Q: Acyl carrier proteins hold their cargo on a cofactor attached to a conserved serine. The target here is one from Bacillales, with a serine in the middle of the binding site.

Target sequence: MITRIKEKYLQLFQISIPVEELDNDADLFGPESPFGLDSMDVLMFINELKEEFGLEYNQINTDAFKTINNIVEFIESQKGIESKNSIK

The starting minibinder, 77 residues long: SAAAAAEGWSLGEFLLRVRLSFDLFREIKAYRRRGNRRRVRKHSRRFRAQEELHRAYLEQHPEARAEFERLIREILQ

Backbone model:
């Protein structure tokens, strides 16, 4: 799962580094991102992952989209937990 | 057009876009404090584009106004 998510990120944003060079804890978006992506770019990535993993917009915790590890943990948590989203 | 772009959105997508646009607004303030005028200009244009889309959605979906206002109150706390 981790490698697939990294590949989707690098491909979507056209970042030319090997998958193994993307740090699992690097900031993916915002002012601390080494790639210059902002919070609106998150939506493009959410749409990619939503389609593949069967997510819903009201389940999305945008704080989870800070690092690859956070995203993996978020997706795994959705598989075993009834969807209850207070953001609604 | 903004109206055409927003036409296919669900309420959930709309609210997510609103939340992300406020995150973008906070990023503008951070870059302004750092003196990064290029990023301020870039992010400001993107933020204004989102505002236009949000306005168009609410015109098409007046029933979403209450949820939008609730979200804004949550964000501005």
């Amino acid at each position: 799962m981790i490698t697939r998510i990294k590949e989707k990120y690098l491909q979507l944003f056209q970042i030319s580094i090997p998958v193994e060079e993307l740090d699992n804890d690097a900031d993916l978006f915002g002012p601390e991102s080494p790639f210059g992506l902002d919070s609106m770019d998150v939506l493009m990535f959410i749409n990619e992952l939503k389609e593949e993993f069967g997510l819903e917009y009201n389940q999305i915790n945008t704080d989870a989209f800070k690092t690859i590890n956070n995203i993996v943990e978020f997706i795994e948590s959705q598989k075993g937990i009834e969807s209850k989203n207070s953001i609604k | 057009s903004a109206a055409a772009a927003a036409e296919g959105w669900s309420l959930g997508e709309f609210l997510l876009r609103v939340r992300l646009s406020f995150d973008l607004f906070r990023e503008i303030k951070a870059y302004r404090r750092r003196g990064n005028r290029r990023r301020v200009r870039k992010h400001s244009r993107r933020f204004r584009a989102q505002e236009e889309l949000h306005r168009a959605y609410l015109e098409q979906h007046p029933e979403a106004r209450a949820e939008f206002e609730r979200l804004i109150r949550e964000i501005l706390q």

How does the binder meet that serine?

A: Binder E27 hydrogen-bonds to the side chain and backbone of the serine, target S39. E27 lies on helix 2, which also sets L16 and L20 against a hydrophobic patch formed by target M40, V42, L43, I46 and Y57. Binder R34, and R46 on helix 3, pair with acidic target residues. All structures here are models, and each verdict on binding comes from computation rather than measurement.

Q: What does R19L/R46I/Q50W do to the starting design?

A: It is predicted to impair binding severely. Originally, binder R46 forms salt bridges with target D38 and D41, Q50 rests on target M40, and R19 grazes target T62. The variant has no reliable bound model. Losing the charge pairing is a plausible cause, but cannot be separated from the other changes.

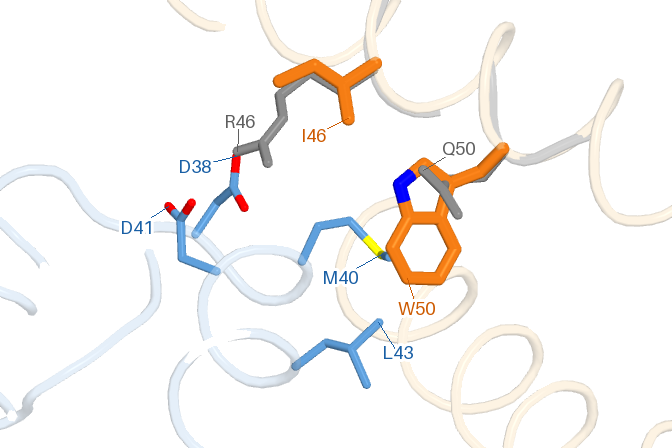
R46I/Q50W is overlaid on the earlier pose near target D38, M40 and D41, with old side chains gray, new ones orange and target residues blue. In every panel, a dashed line is a polar contact in that particular model; a bond that most other predictions lack is treated as absent in the text.

Q: What about L20F/R39Y?

A: This is expected to be a weaker binder. At binder position 20, phenylalanine reaches target S39 and I46 but leaves M40. On helix 3, tyrosine gives up the arginine's hydrogen bond to the backbone of target G36. Either change may outweigh the contacts gained elsewhere.

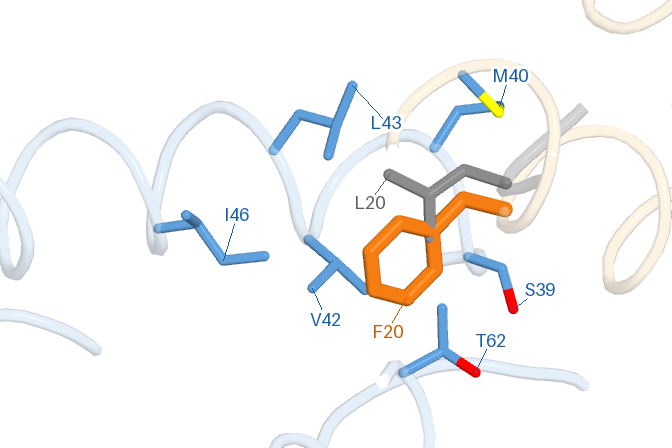
L20F is shown among target S39, M40, V42, L43, I46 and T62.

Q: And E13Y/L20I?

A: Predicted binding is essentially unchanged, so the starting design remains the incumbent. Isoleucine keeps the leucine's partners and adds target S39, while tyrosine keeps target Y57 and adds L43. The patch seems to accept a leucine isomer, though the extra contacts bring no net benefit.

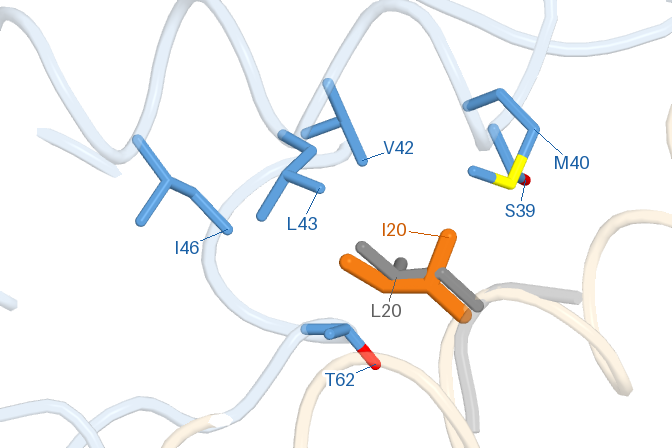
L20I appears beside target S39, M40, V42, L43 and T62.

Q: How does K29Q/H43L/H54A fare?

A: It is predicted to improve binding and becomes the incumbent. Binder position 43, on helix 3, lies against target D38 as either histidine or leucine, and positions 29 and 54 make no lasting target contact. Binder L16 picks up target I60, but the contacts do little to explain the gain.

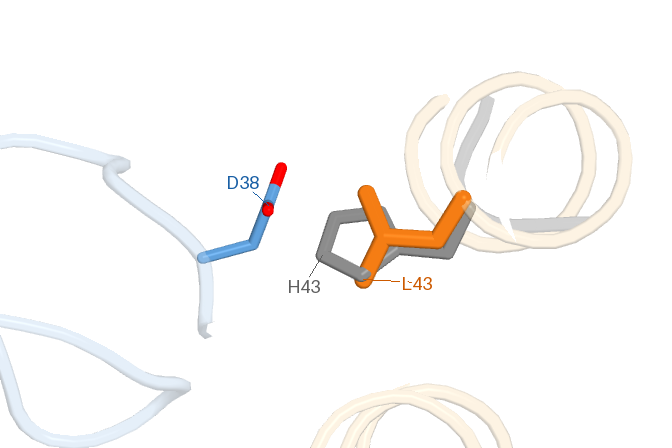
H43L is shown next to target D38.

Q: What happens with G12M/L24M/A30T?

A: Binding is expected to weaken. Binder M12 reaches target Y57, N58 and I60, where glycine only brushes Y57, while binder E13 loses its contact with Y57. Binder positions 24 and 30 keep their partners. M12 may displace its neighbour, though no substitution is tested alone.

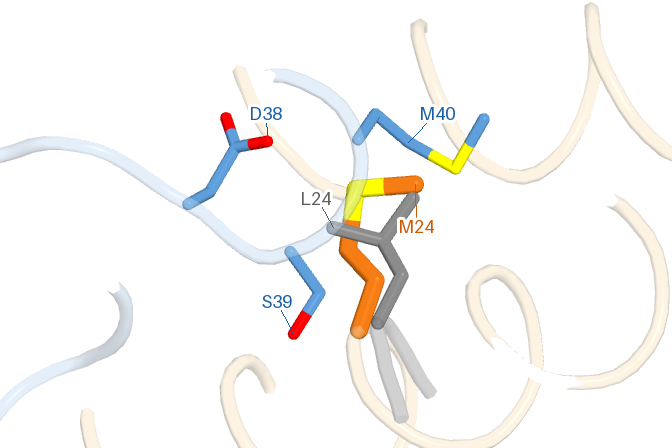
L24M is drawn with target D38, S39 and M40.

Q: And L20N/R34V/R46V?

A: This variant is expected to be a much weaker binder, and it cannot be placed on the target with confidence. A polar asparagine replaces the leucine lying against target V42, L43 and T62. The valines remove the arginines that pair with target E32, D38 and D41. Hydrophobic packing and charge pairing probably suffer together.

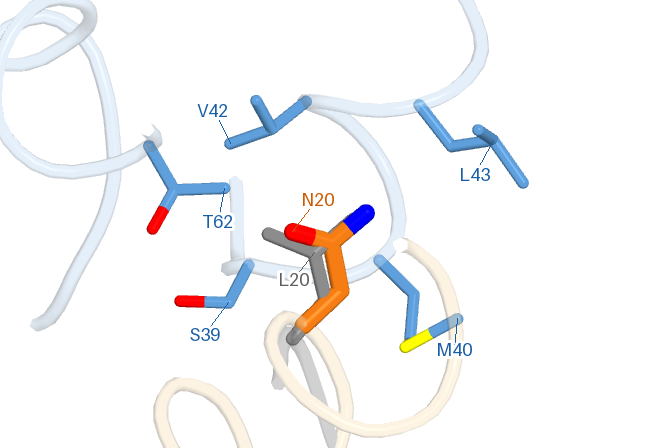
L20N is overlaid on the earlier pose among target M40, V42, L43 and T62.

Q: What comes of D23E/Y31I?

A: The pair is predicted to impair binding. Binder Y31 leans on target P31, in a loop, whereas isoleucine finds no steady partner. Binder position 23 stays marginal with either acid. Aromatic rings often stack well on proline, so the lost ring is a reasonable suspect.

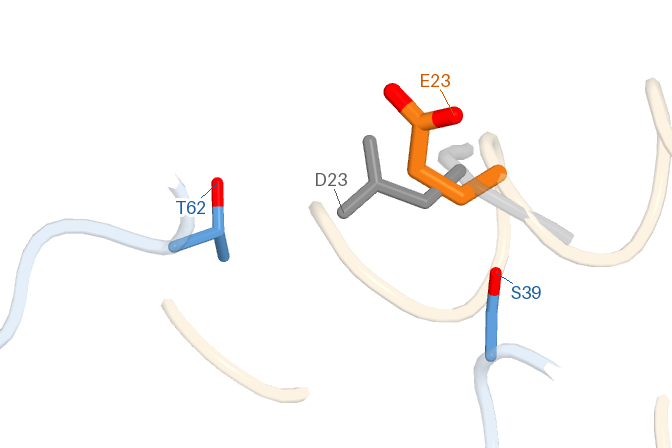
D23E is shown near target S39 and T62.

Q: How about L16V/A30T?

A: It is expected to be a stronger binder, and both substitutions carry forward. Binder L16 touches target L43, I46, Y57 and I60, yet valine retains only Y57. Threonine meets target P31, as alanine does. These contacts do not explain the gain, and A30T also occurs in an earlier variant predicted to be weaker. A broader footprint is not automatically favored.

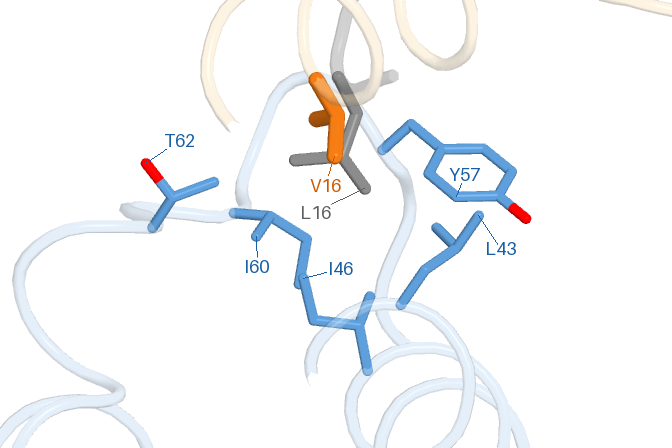
L16V appears with target L43, I46, Y57 and I60.

Q: What does V16Y/E27R/R34Q do?

A: It is predicted to impair binding greatly, leaving no dependable model of the complex. Arginine replaces the carboxylate that accepts hydrogen bonds from target S39, and glutamine cannot keep the salt bridge to target E32. Tyrosine also adds bulk beside target Y57. Any of these could contribute.

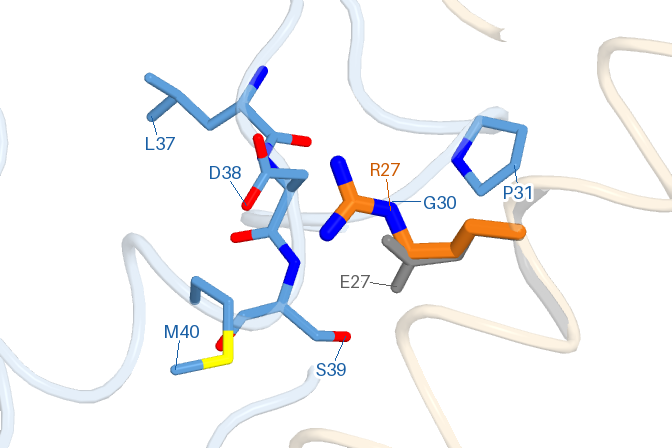
E27R is overlaid on the earlier pose near target G30, P31, D38 and S39.

Q: And L20M/D23N/L24A?

A: Weaker binding is predicted. Methionine keeps the leucine's contacts with target V42, L43 and T62, and binder position 23 still only skims target S39. Alanine at binder position 24 holds target M40 but loses D38. The shorter side chain there, or methionine's greater flexibility, may loosen the fit.

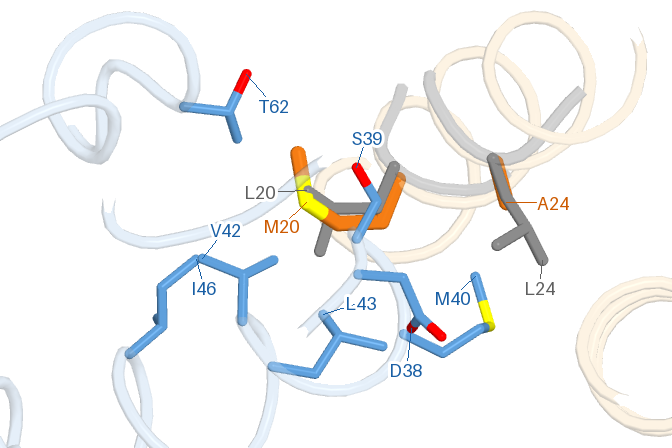
L20M/L24A is shown against target D38, M40, V42, L43 and T62.

Q: What is the result of E13W/E27S?

A: A far weaker binder is expected. Serine at binder position 27 still touches target P31 but loses the glutamate's hydrogen bonds to target S39. Tryptophan adds target L43, while binder L20 loses target V42 and binder L24 loses target M40. A short, neutral side chain seems a poor stand-in for the carboxylate, although the tryptophan may share the blame.

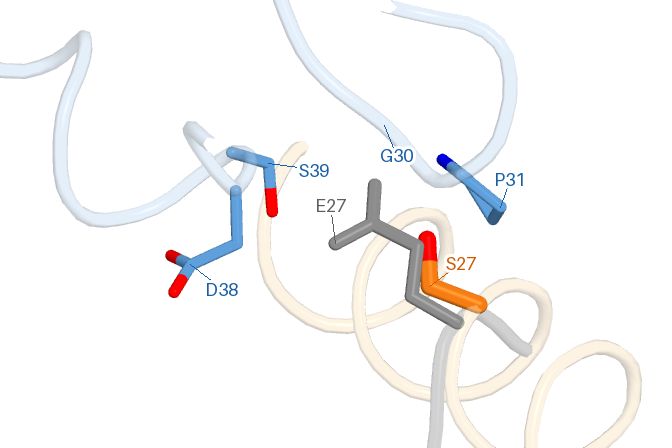
E27S is drawn beside target G30, P31, D38 and S39.

Q: How does E13M/L20V compare?

A: It is predicted to impair binding sharply. Methionine stays on target Y57, but valine misses target V42 and T62, sitting against S39, M40 and L43. Binder R46 also loses its salt bridge to target D41. Valine may be too short for a space that leucine and isoleucine fill, letting the interface shift.

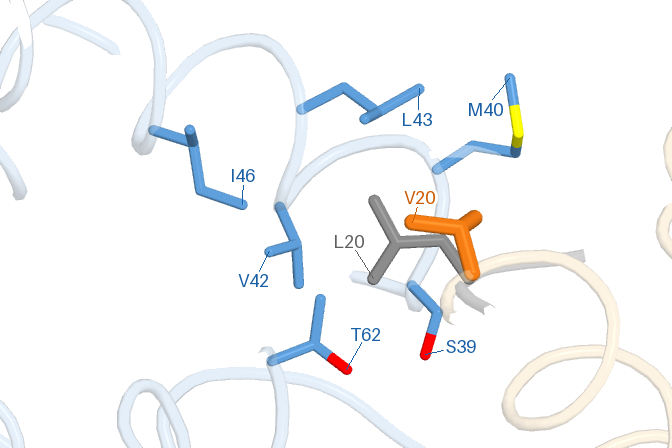
L20V appears among target S39, M40, V42, L43 and T62.

Q: What about E27D/R32E?

A: This is predicted to improve binding and becomes the incumbent. Aspartate keeps the hydrogen bonds to target S39 without the glutamate's close approach to negatively charged target D38, which plausibly eases repulsion. Binder L20 and R46 also gain contact with target M40. Binder position 32 has no steady partner before or after, but an indirect contribution cannot be excluded.

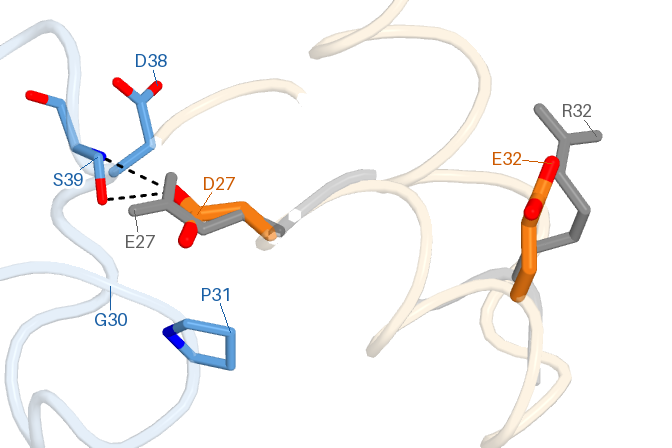
E27D/R32E is shown with target G30, P31, D38 and S39.

Q: And R19H/D27Y/Y31F?

A: Binding is expected to be much weaker. Tyrosine at binder position 27 spreads over target G30, P31, D38 and S39, but the aspartate's hydrogen bonds disappear. Histidine and phenylalanine keep target T62 and P31, respectively. The missing carboxylate is again a likely cause, perhaps compounded by binder D23 now lying near the like charge of target D63.

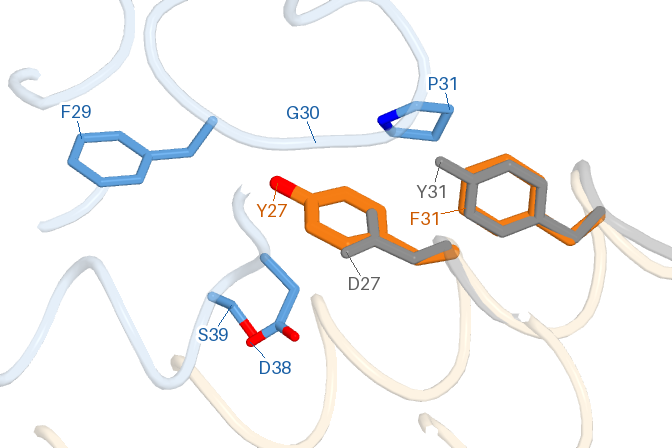
D27Y/Y31F is drawn near target G30, P31, D38 and S39.

Q: What happens with V16L/R39M/A54L?

A: It is predicted to impair binding substantially. Restoring binder L16 regains target I46, but methionine loses the arginine's hydrogen bond to the backbone of target G36, and binder R46 leaves target M40. Binder position 54 remains off the interface. R39Y loses the same bond, which suggests that it matters, though neither variant isolates it.

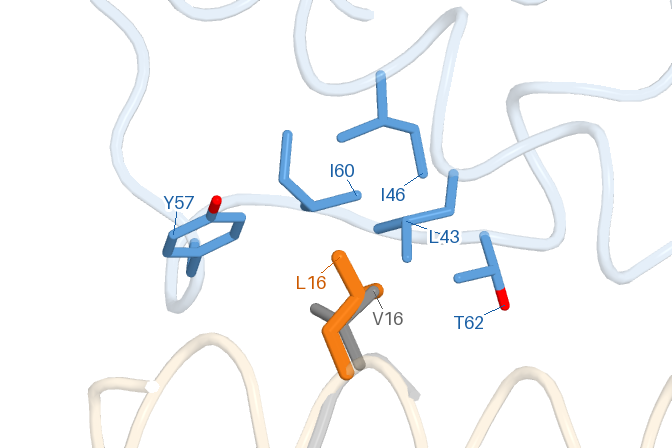
V16L appears beside target L43, I46, Y57 and I60.

Q: How does L20W/R34Y fare?

A: It is expected to be a far weaker binder, with no convincing bound arrangement. Tryptophan may be too large for the leucine's place among target M40, V42, L43 and T62. Tyrosine also lacks the positive charge that pairs binder R34 with target E32.

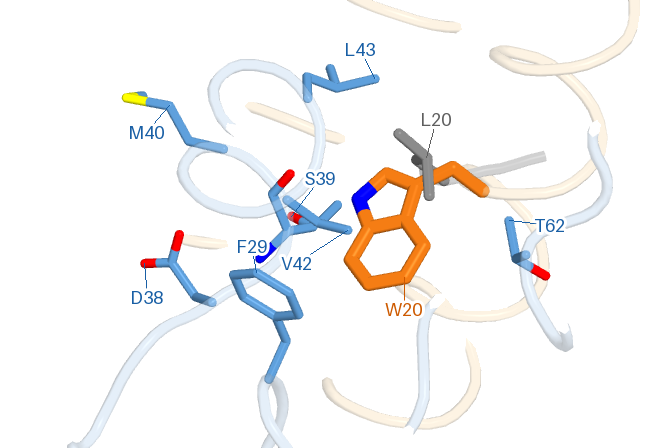
L20W is shown among target S39, M40, V42, L43 and T62.

Q: And L24Y/Y31K?

A: This is predicted to impair binding heavily, and the variant's position on the target is uncertain. In the incumbent, binder L24 fits against target D38 and M40, and binder Y31 against target P31. Tyrosine could crowd the former site, while lysine offers the proline no ring.

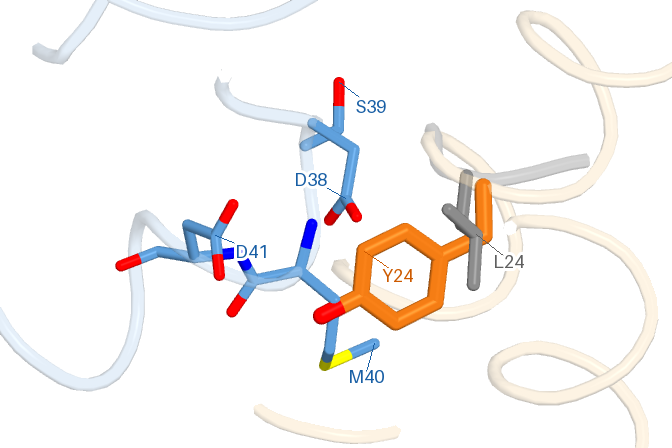
L24Y is overlaid on the earlier pose near target D38, S39, M40 and D41.

Q: Which design comes out best overall?

A: The one carrying L16V/E27D/K29Q/A30T/R32E/H43L/H54A. It is expected to be a much stronger binder than the starting design, and its interface is modelled with confidence.

Its sequence: SAAAAAEGWSLGEFLVRVRLSFDLFRDIQTYERRGNRRRVRKLSRRFRAQEELARAYLEQHPEARAEFERLIREILQ

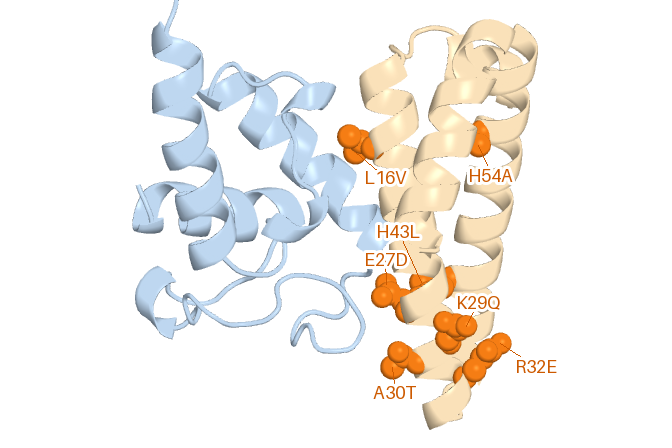
The whole final complex shows the target in pale blue and the binder in pale orange, with side chains that differ from the start as orange spheres.

Q: What does this target want from a binder?

A: The predictions favor a carboxylate at binder position 27, preferably the shorter aspartate, to hydrogen-bond with target S39 while staying clear of D38. They favor a medium aliphatic side chain at binder position 20, leucine or perhaps isoleucine, against target M40, V42, L43 and T62. Along the same helix, they favor L24 on target D38 and M40, a compact V16 on target Y57, and an aromatic Y31 on target P31. Around these, binder R34 pairs with target E32, binder R46 with target D38 and D41, and binder R39 bonds to the backbone of target G36.

Because the substitutions come in groups, each preference is an inference. On that basis, the predictions argue against removing those arginines, losing the acid at position 27, making position 20 polar, smaller or aromatic, or adding bulk merely to touch more of the target.